# Designing an antibody Fv against glutaredoxin 2

Our target is glutaredoxin 2 from Thermovibrio: MRLLFFSSARCSVCEPLKEKVKAAAEEFGVEFKELPLEQFPQEAAQRLIFSAPTVVAEEEGRELRRWSGVFSVESVREFLRRYKS

Here is our starting Fv, with its heavy (H:) and light (L:) chains each numbered sequentially: VH: DVQLQESGPSLVKPSQTLSLTCSVTGDSIYFGALSWIRKFPGNRLEYMGYVFFGILTGYNPSLKSRISITRDTSKNQYYLDLNSVTTEDTATYYCANLDGEYWGQGTLVTVSA VL: DIVLTQSPATLSVTPGNSVSLSCRASQSVFMSLHWYQQKSHESPRLLIKFEDDLESGIPSRFSGSGSGTDFTLSINSVETEDFGMYFCQQALDKIRTFGGGTKLEIK

Structure prediction before any mutation:
Amino acid sequence: MRLLFFSSARCSVCEPLKEKVKAAAEEFGVEFKELPLEQFPQEAAQRLIFSAPTVVAEEEGRELRRWSGVFSVESVREFLRRYKS
Amino acid sequence: DVQLQESGPSLVKPSQTLSLTCSVTGDSIYFGALSWIRKFPGNRLEYMGYVFFGILTGYNPSLKSRISITRDTSKNQYYLDLNSVTTEDTATYYCANLDGEYWGQGTLVTVSA
Amino acid sequence: DIVLTQSPATLSVTPGNSVSLSCRASQSVFMSLHWYQQKSHESPRLLIKFEDDLESGIPSRFSGSGSGTDFTLSINSVETEDFGMYFCQQALDKIRTFGGGTKLEIK
């Protein structure tokens, strides 16, 4: 399983949120990858992602869940706790 | 507030093409995406397909040879074309955003001779 | 194709009682399971996204749970405005599929 963090240069909250989500991924031994929308438009389009921030939890190419807009890092931790327990 | 509204004919003859419009107000569709869903008599819902950013589409395999979903950003509208209709295509047709947060009111289309 | 089976087809309840609606997937959809309500002559209304995440504006008497293949929508103390159709939807695939629905009606 991995977490994909879709970010944008226009997203002022993306950097601090990225660091928190990355820390959560590391805590649970989950791969973390940042995908800026400006650099990875095909990856975003393939997953129907049109805004930042968006976090996707994914396994073997299948989306388990996503978080977009306003969400808490604790919600991501709760998902990881359930799935990696 | 984003609003979606379906429009088009309420009656279509068998073998014709069903063409519907989804008009969007309250936001630009340029970076948008849209789904078409239909509800048959007997309350069965079928996801027909989507268009993302006007270029990436996905269609239900049961409709793939007959369906086209497009848009016109200058009119802020999405379109559904369903070719070669039969009476089994009689349904209420909805447009909705991909996340299902906003739905049009629906339009009943009857396919009958 | 992912098939969703909802049961029961019809559920009769007296207002004030609690109910649970079942949705079973033919394969794991993980948390990518949503619940919709549709009242007569209305469009579907999103209630719960991703198994247990209550949509903004939905009363807290609605809740969801699941196990990847078996999902439950619970309504604590049913109110008269809750009668109507309830559909589950999987969103694991880009081409979503819906369950057949459960009709919630007054006993």

Every structure and every change in binding we discuss comes from a computational model, not from measurement.

## Trial 1: L:Phe30Trp/L:Asp53Trp/L:Leu92Tyr

We begin with L:Phe30Trp/L:Asp53Trp/L:Leu92Tyr, and predicted binding is weaker. The starting design remains the template, our best design so far. There, L:Phe30 rests against target Leu64, L:Asp53 forms a salt bridge with target Arg65, and L:Leu92 lies along target Arg62. Tryptophan cannot keep that charge pair, and three larger side chains may crowd the site, but the variant's pose is too uncertain to tell.

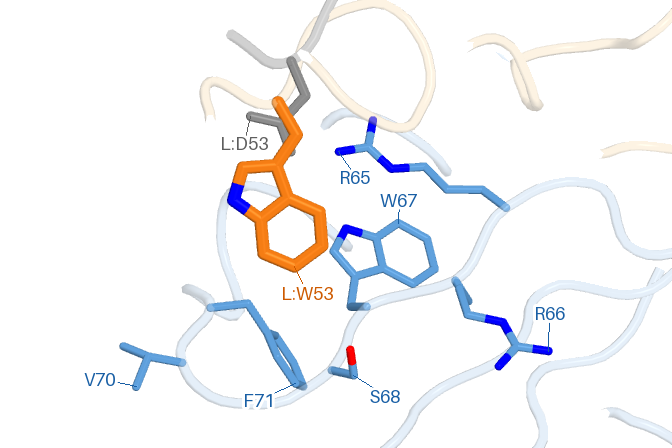
L:Asp53Trp, with the old side chain gray, the new one orange, and target residues including Arg65, Arg66 and Trp67 blue. In every panel, a dashed line is a polar contact in that particular model; the text goes by what most predictions agree on, which may be fewer bonds.

## Trial 2: H:Leu98Ile/L:Ser32Asp/L:Asp93Ala

H:Leu98Ile/L:Ser32Asp/L:Asp93Ala gives a poorer predicted binder, so we leave it behind. In the template, H:Leu98 touches target Leu48, L:Ser32 hydrogen-bonds to the backbone of target Leu64, and L:Asp93 pairs with target Arg62. All three interactions could suffer, though we have no reliable new pose to check.

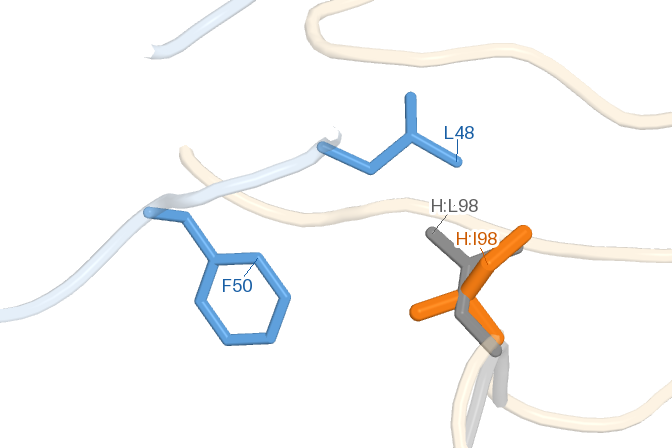
H:Leu98Ile in an overlay of the two designs, with target Leu48 and Phe50.

## Trial 3: H:Phe31Leu

With H:Phe31Leu, the Fv is predicted to bind more tightly and becomes the template. The phenylalanine only grazes target Phe50, and the leucine makes no lasting contact. Elsewhere, L:Lys94 now leans on target Leu48. The benefit may be indirect, since the contacts at the substituted position don't explain it.

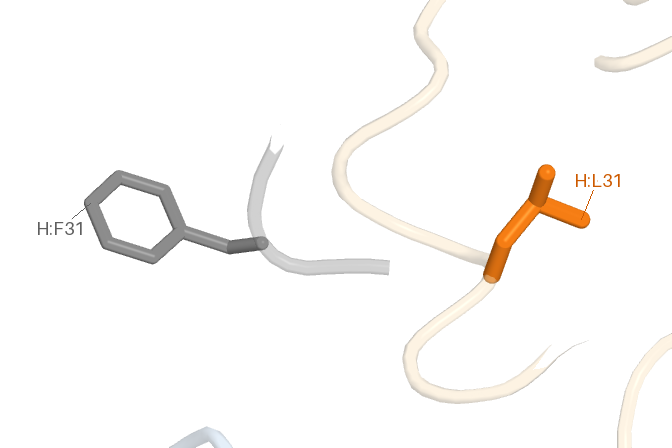
H:Phe31Leu in an overlay of the two designs, with no target residue near enough to show.

## Trial 4: H:Tyr50Phe/H:Leu98Phe/L:Leu92Val

Now take H:Tyr50Phe/H:Leu98Phe/L:Leu92Val: the modelled interface deteriorates sharply, and the template stays. H:Tyr50 and H:Leu98 both press against target Leu48, so removing a hydroxyl from one and enlarging the other may spoil that fit. Valine also shortens the side chain that meets target Arg62. The variant cannot be placed confidently, and we can't separate these effects.

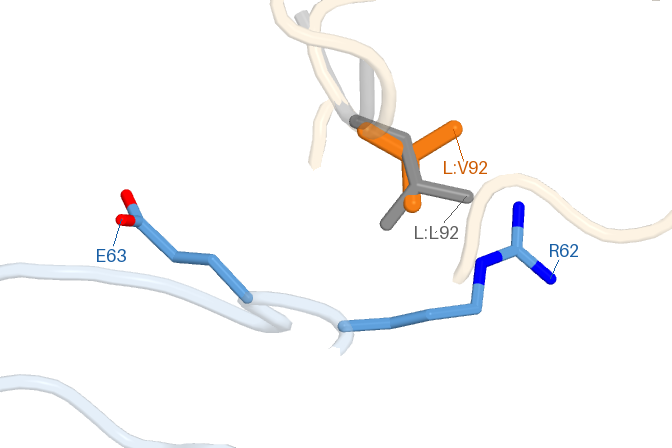
L:Leu92Val beside target Arg62 and Glu63.

## Trial 5: L:Phe30Tyr

L:Phe30Tyr leaves predicted binding about the same, and the template keeps its phenylalanine. Either ring sits against target Leu64, which suggests that the added hydroxyl is tolerated but contributes little.

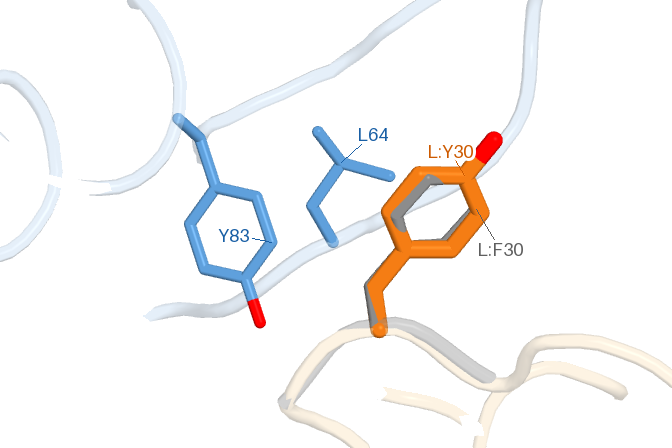
L:Phe30Tyr with target Leu64 and Tyr83.

## Trial 6: H:Phe53Leu/L:Asp53Asn/L:Lys94Arg

H:Phe53Leu/L:Asp53Asn/L:Lys94Arg is expected to reduce affinity greatly and is dropped. These substitutions look conservative, but consider what they remove: an aromatic ring against target Phe50, a negative charge facing target Arg65, and a lysine that reaches both target Leu48 and the backbone of target Gln46. Any of them could matter, and the new contacts are uncertain.

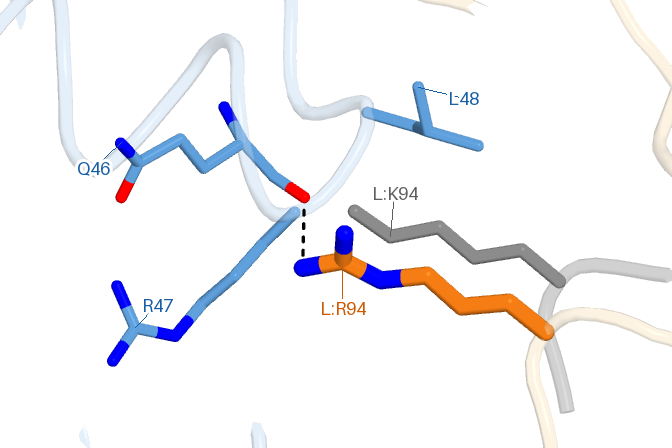
L:Lys94Arg near target Gln46, Arg47 and Leu48.

## Trial 7: H:Ile29Lys/H:Leu56Arg/L:Ser32Asn

H:Ile29Lys/H:Leu56Arg/L:Ser32Asn makes a far better predicted binder, our new template. Where L:Ser32 hydrogen-bonds to the target backbone at Leu64, the longer asparagine reaches it at both Glu63 and Leu64. Next door, L:Met31 gains a backbone-to-backbone hydrogen bond with target Leu64.

Meanwhile, H:Arg56 keeps the leucine's contact with target Ala45 and adds target Gln46. H:Ile29 only brushes target Phe50, and its replacement has no steady partner. The extra bonds along the target strand are a plausible explanation, but this trial cannot credit any one substitution.

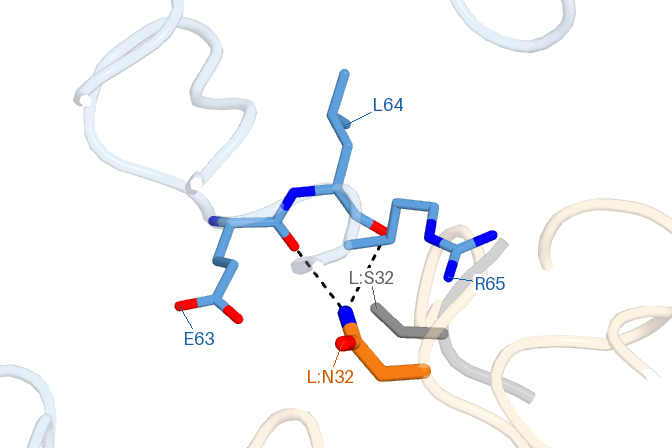
L:Ser32Asn alongside target Glu63, Leu64 and Arg65.

## Trial 8: L:Glu51Gln

The L:Glu51Gln variant is predicted to bind more weakly, so glutamate stays. Its salt bridge with target Arg82 gives way to a glancing touch from the neutral glutamine. The hydrogen bond from the L:Gly66 backbone to that arginine also goes, as does the contact between L:Met31 and target Tyr83. The charge pair probably steadies this whole corner.

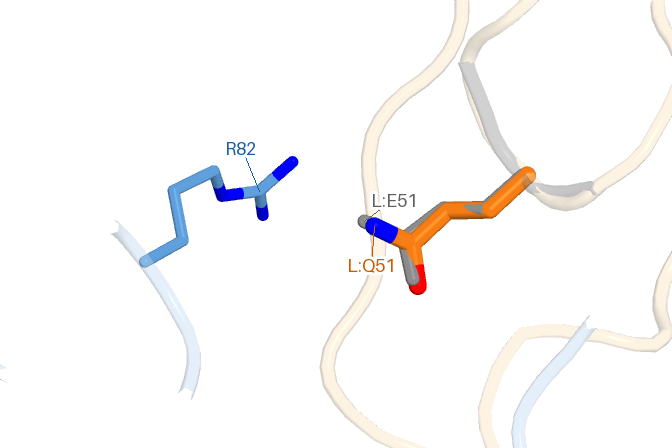
L:Glu51Gln and target Arg82.

## Trial 9: H:Arg56Gly

Predicted binding is essentially unchanged by H:Arg56Gly, and we keep the template. Glycine gives up the arginine's contacts with target Ala45 and Gln46, and L:Met31 loses target Tyr83. So these contacts seem dispensable, and the arginine is unlikely to be the main source of the gain in trial 7.

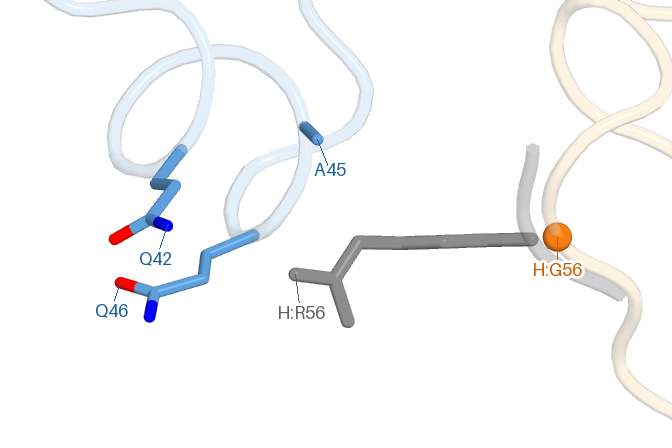
H:Arg56Gly with target Gln42, Ala45 and Gln46.

## Trial 10: L:Lys94Arg

Here L:Lys94Arg comes alone, and predicted binding is weaker, so lysine remains. Both residues hydrogen-bond to the backbone of target Gln46 and touch target Leu48, and arginine even adds packing against that glutamine. The contacts don't account for the loss.

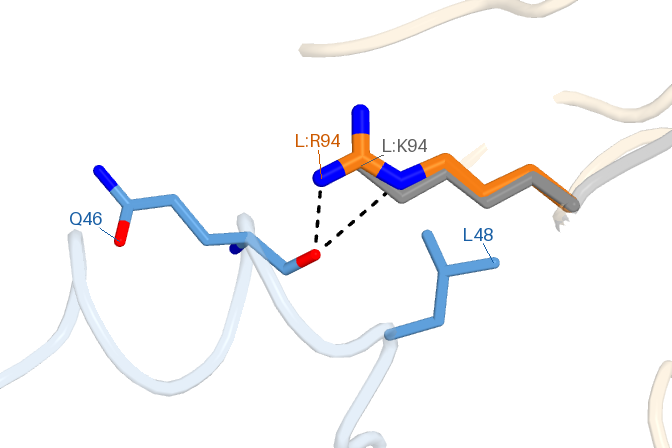
L:Lys94Arg beside target Gln46 and Leu48.

## Trial 11: H:Arg56Lys/H:Leu98Ala/L:Asn32Arg

H:Arg56Lys/H:Leu98Ala/L:Asn32Arg yields a much poorer predicted binder, which we discard. Its pose is unreliable, but since H:Arg56 can give way even to glycine, suspicion falls on the other two substitutions. Alanine removes most of a side chain that meets target Leu48, while a long arginine may not fit where L:Asn32 bonds to the target backbone.

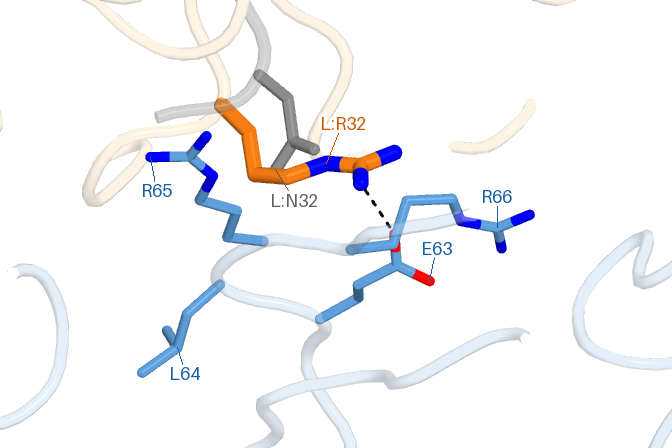
L:Asn32Arg with target Glu63, Leu64, Arg65 and Arg66.

## Trial 12: H:Phe53Ile/H:Arg56Asn/L:Asn32Glu

With H:Phe53Ile/H:Arg56Asn/L:Asn32Glu, the modelled interface deteriorates, and the template stands. H:Ile53 loses the ring's contact with target Phe50, and H:Asn56 hardly reaches target Ala45. L:Glu32 lies against target Glu63, trading backbone hydrogen bonds for two negative charges close together. Repulsion and lost packing may both contribute.

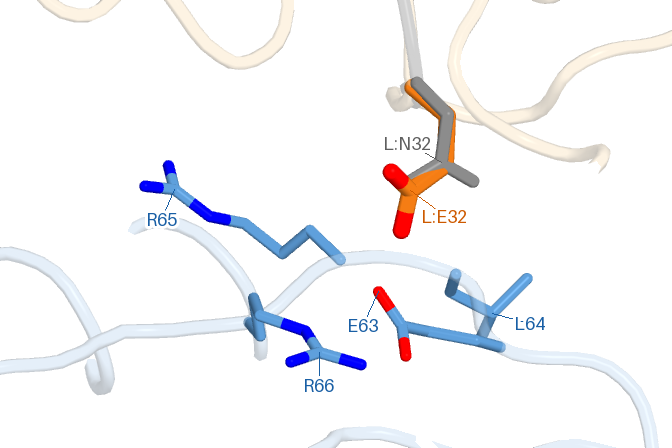
L:Asn32Glu with target residues Glu63 through Arg66.

## Trial 13: H:Phe52Ile

H:Phe52Ile is predicted to bind about as well as the template and isn't carried forward. Phenylalanine spans target Ala45, Leu48, Ile49 and Phe50, of which isoleucine keeps only Leu48 and Phe50. Covering those two may be enough, or a new hydrogen bond from H:Arg56 to target Gln42 may compensate.

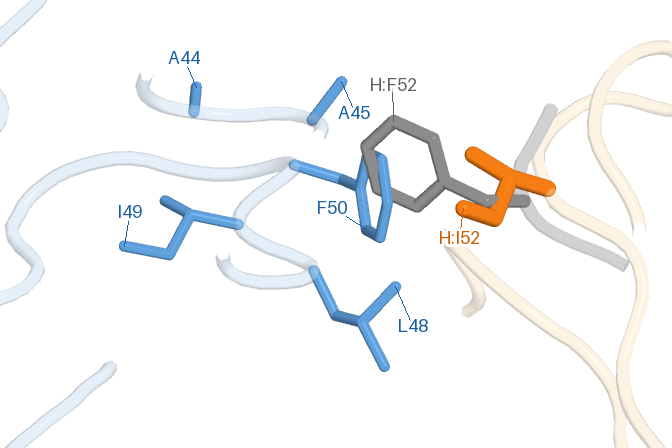
H:Phe52Ile with target residues including Ala45, Leu48, Ile49 and Phe50.

## Trial 14: H:Gly32Asp/H:Asp99Ser/L:Leu92Ile

H:Gly32Asp/H:Asp99Ser/L:Leu92Ile is expected to reduce affinity, so we set it aside. H:Asp32 firms up a faint contact with target Phe50, but brings a charge to a nonpolar ring. H:Ser99 loses marginal contacts with target Phe50 and Ser68. L:Ile92 meets target Arg62, whereas the leucine by now only skims target Glu63.

Notice also L:Met31, which loses its backbone bond to target Leu64 and its packing against target Arg65 and Tyr83. That loosening may outweigh the new contacts.

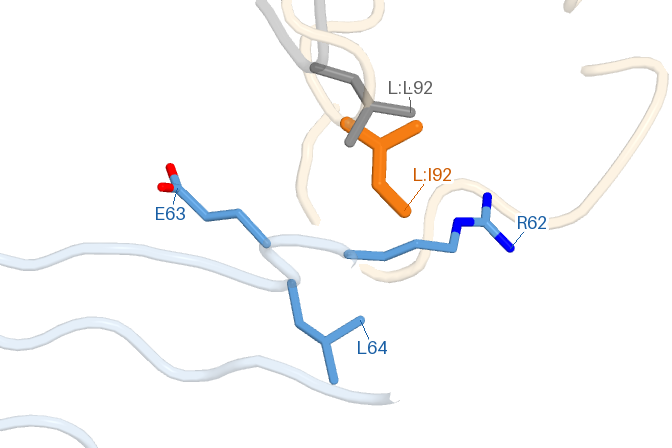
L:Leu92Ile near target Arg62, Glu63 and Leu64.

## Trial 15: H:Ala33Ile/L:Phe30Tyr/L:Ala91Ser

For H:Ala33Ile/L:Phe30Tyr/L:Ala91Ser, predicted binding is stronger, and all three enter the template. H:Ala33 scarcely reaches target Phe50, while the larger isoleucine joins the side chains around target Leu48. L:Tyr30 keeps the ring's contacts with target Arg62 and Leu64, and neither L:Ala91 nor L:Ser91 holds a target contact. Since the tyrosine alone is neutral in trial 5, added hydrophobic packing is the likeliest reason, although the isoleucine is never tested alone.

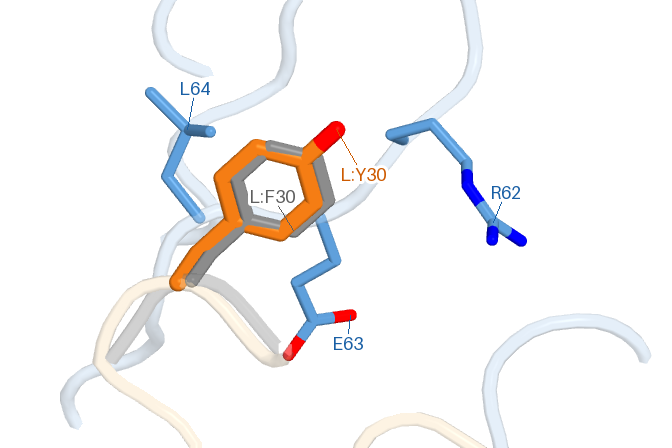
L:Phe30Tyr beside target Arg62, Glu63 and Leu64.

## The substitutions carried forward

Our best design carries H:Ile29Lys/H:Phe31Leu/H:Ala33Ile/H:Leu56Arg and L:Phe30Tyr/L:Ser32Asn/L:Ala91Ser. It is predicted to bind far more tightly than the starting Fv, and its interface is modelled with confidence.

Here is its sequence: VH: DVQLQESGPSLVKPSQTLSLTCSVTGDSKYLGILSWIRKFPGNRLEYMGYVFFGIRTGYNPSLKSRISITRDTSKNQYYLDLNSVTTEDTATYYCANLDGEYWGQGTLVTVSA VL: DIVLTQSPATLSVTPGNSVSLSCRASQSVYMNLHWYQQKSHESPRLLIKFEDDLESGIPSRFSGSGSGTDFTLSINSVETEDFGMYFCQQSLDKIRTFGGGTKLEIK

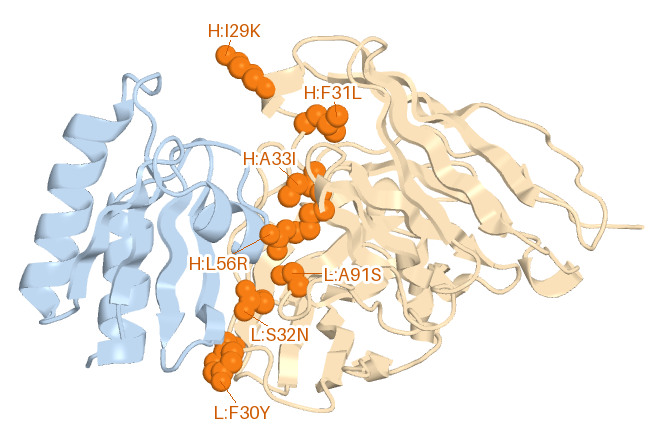
The whole final complex, with the target pale blue, the binder pale orange, and side chains that differ from the start as orange spheres.

## What this target wants from a binder

First, the predictions favor hydrophobic cover for the target loop. H:Ile33, H:Tyr50, H:Phe52 and H:Leu98 gather around target Leu48, while H:Phe52 and H:Phe53 meet target Phe50. Beside them, L:Lys94 bonds to the backbone of target Gln46 and is preferred to arginine.

Second, they favor hydrogen bonds to the target strand at Glu63 and Leu64, supplied by the neutral amide of L:Asn32 and the backbone of L:Met31. Third, they favor acids facing target arginines: L:Glu51 for Arg82 and, on evidence from combined substitutions only, L:Asp53 for Arg65.

There is room to vary, since H:56 tolerates glycine, H:52 isoleucine, and L:30 either phenylalanine or tyrosine. But the predictions argue against neutralizing those acids. With the caution that these changes came in groups, they also discourage putting a charge at L:32, removing the ring at H:53, or reshaping H:Leu98.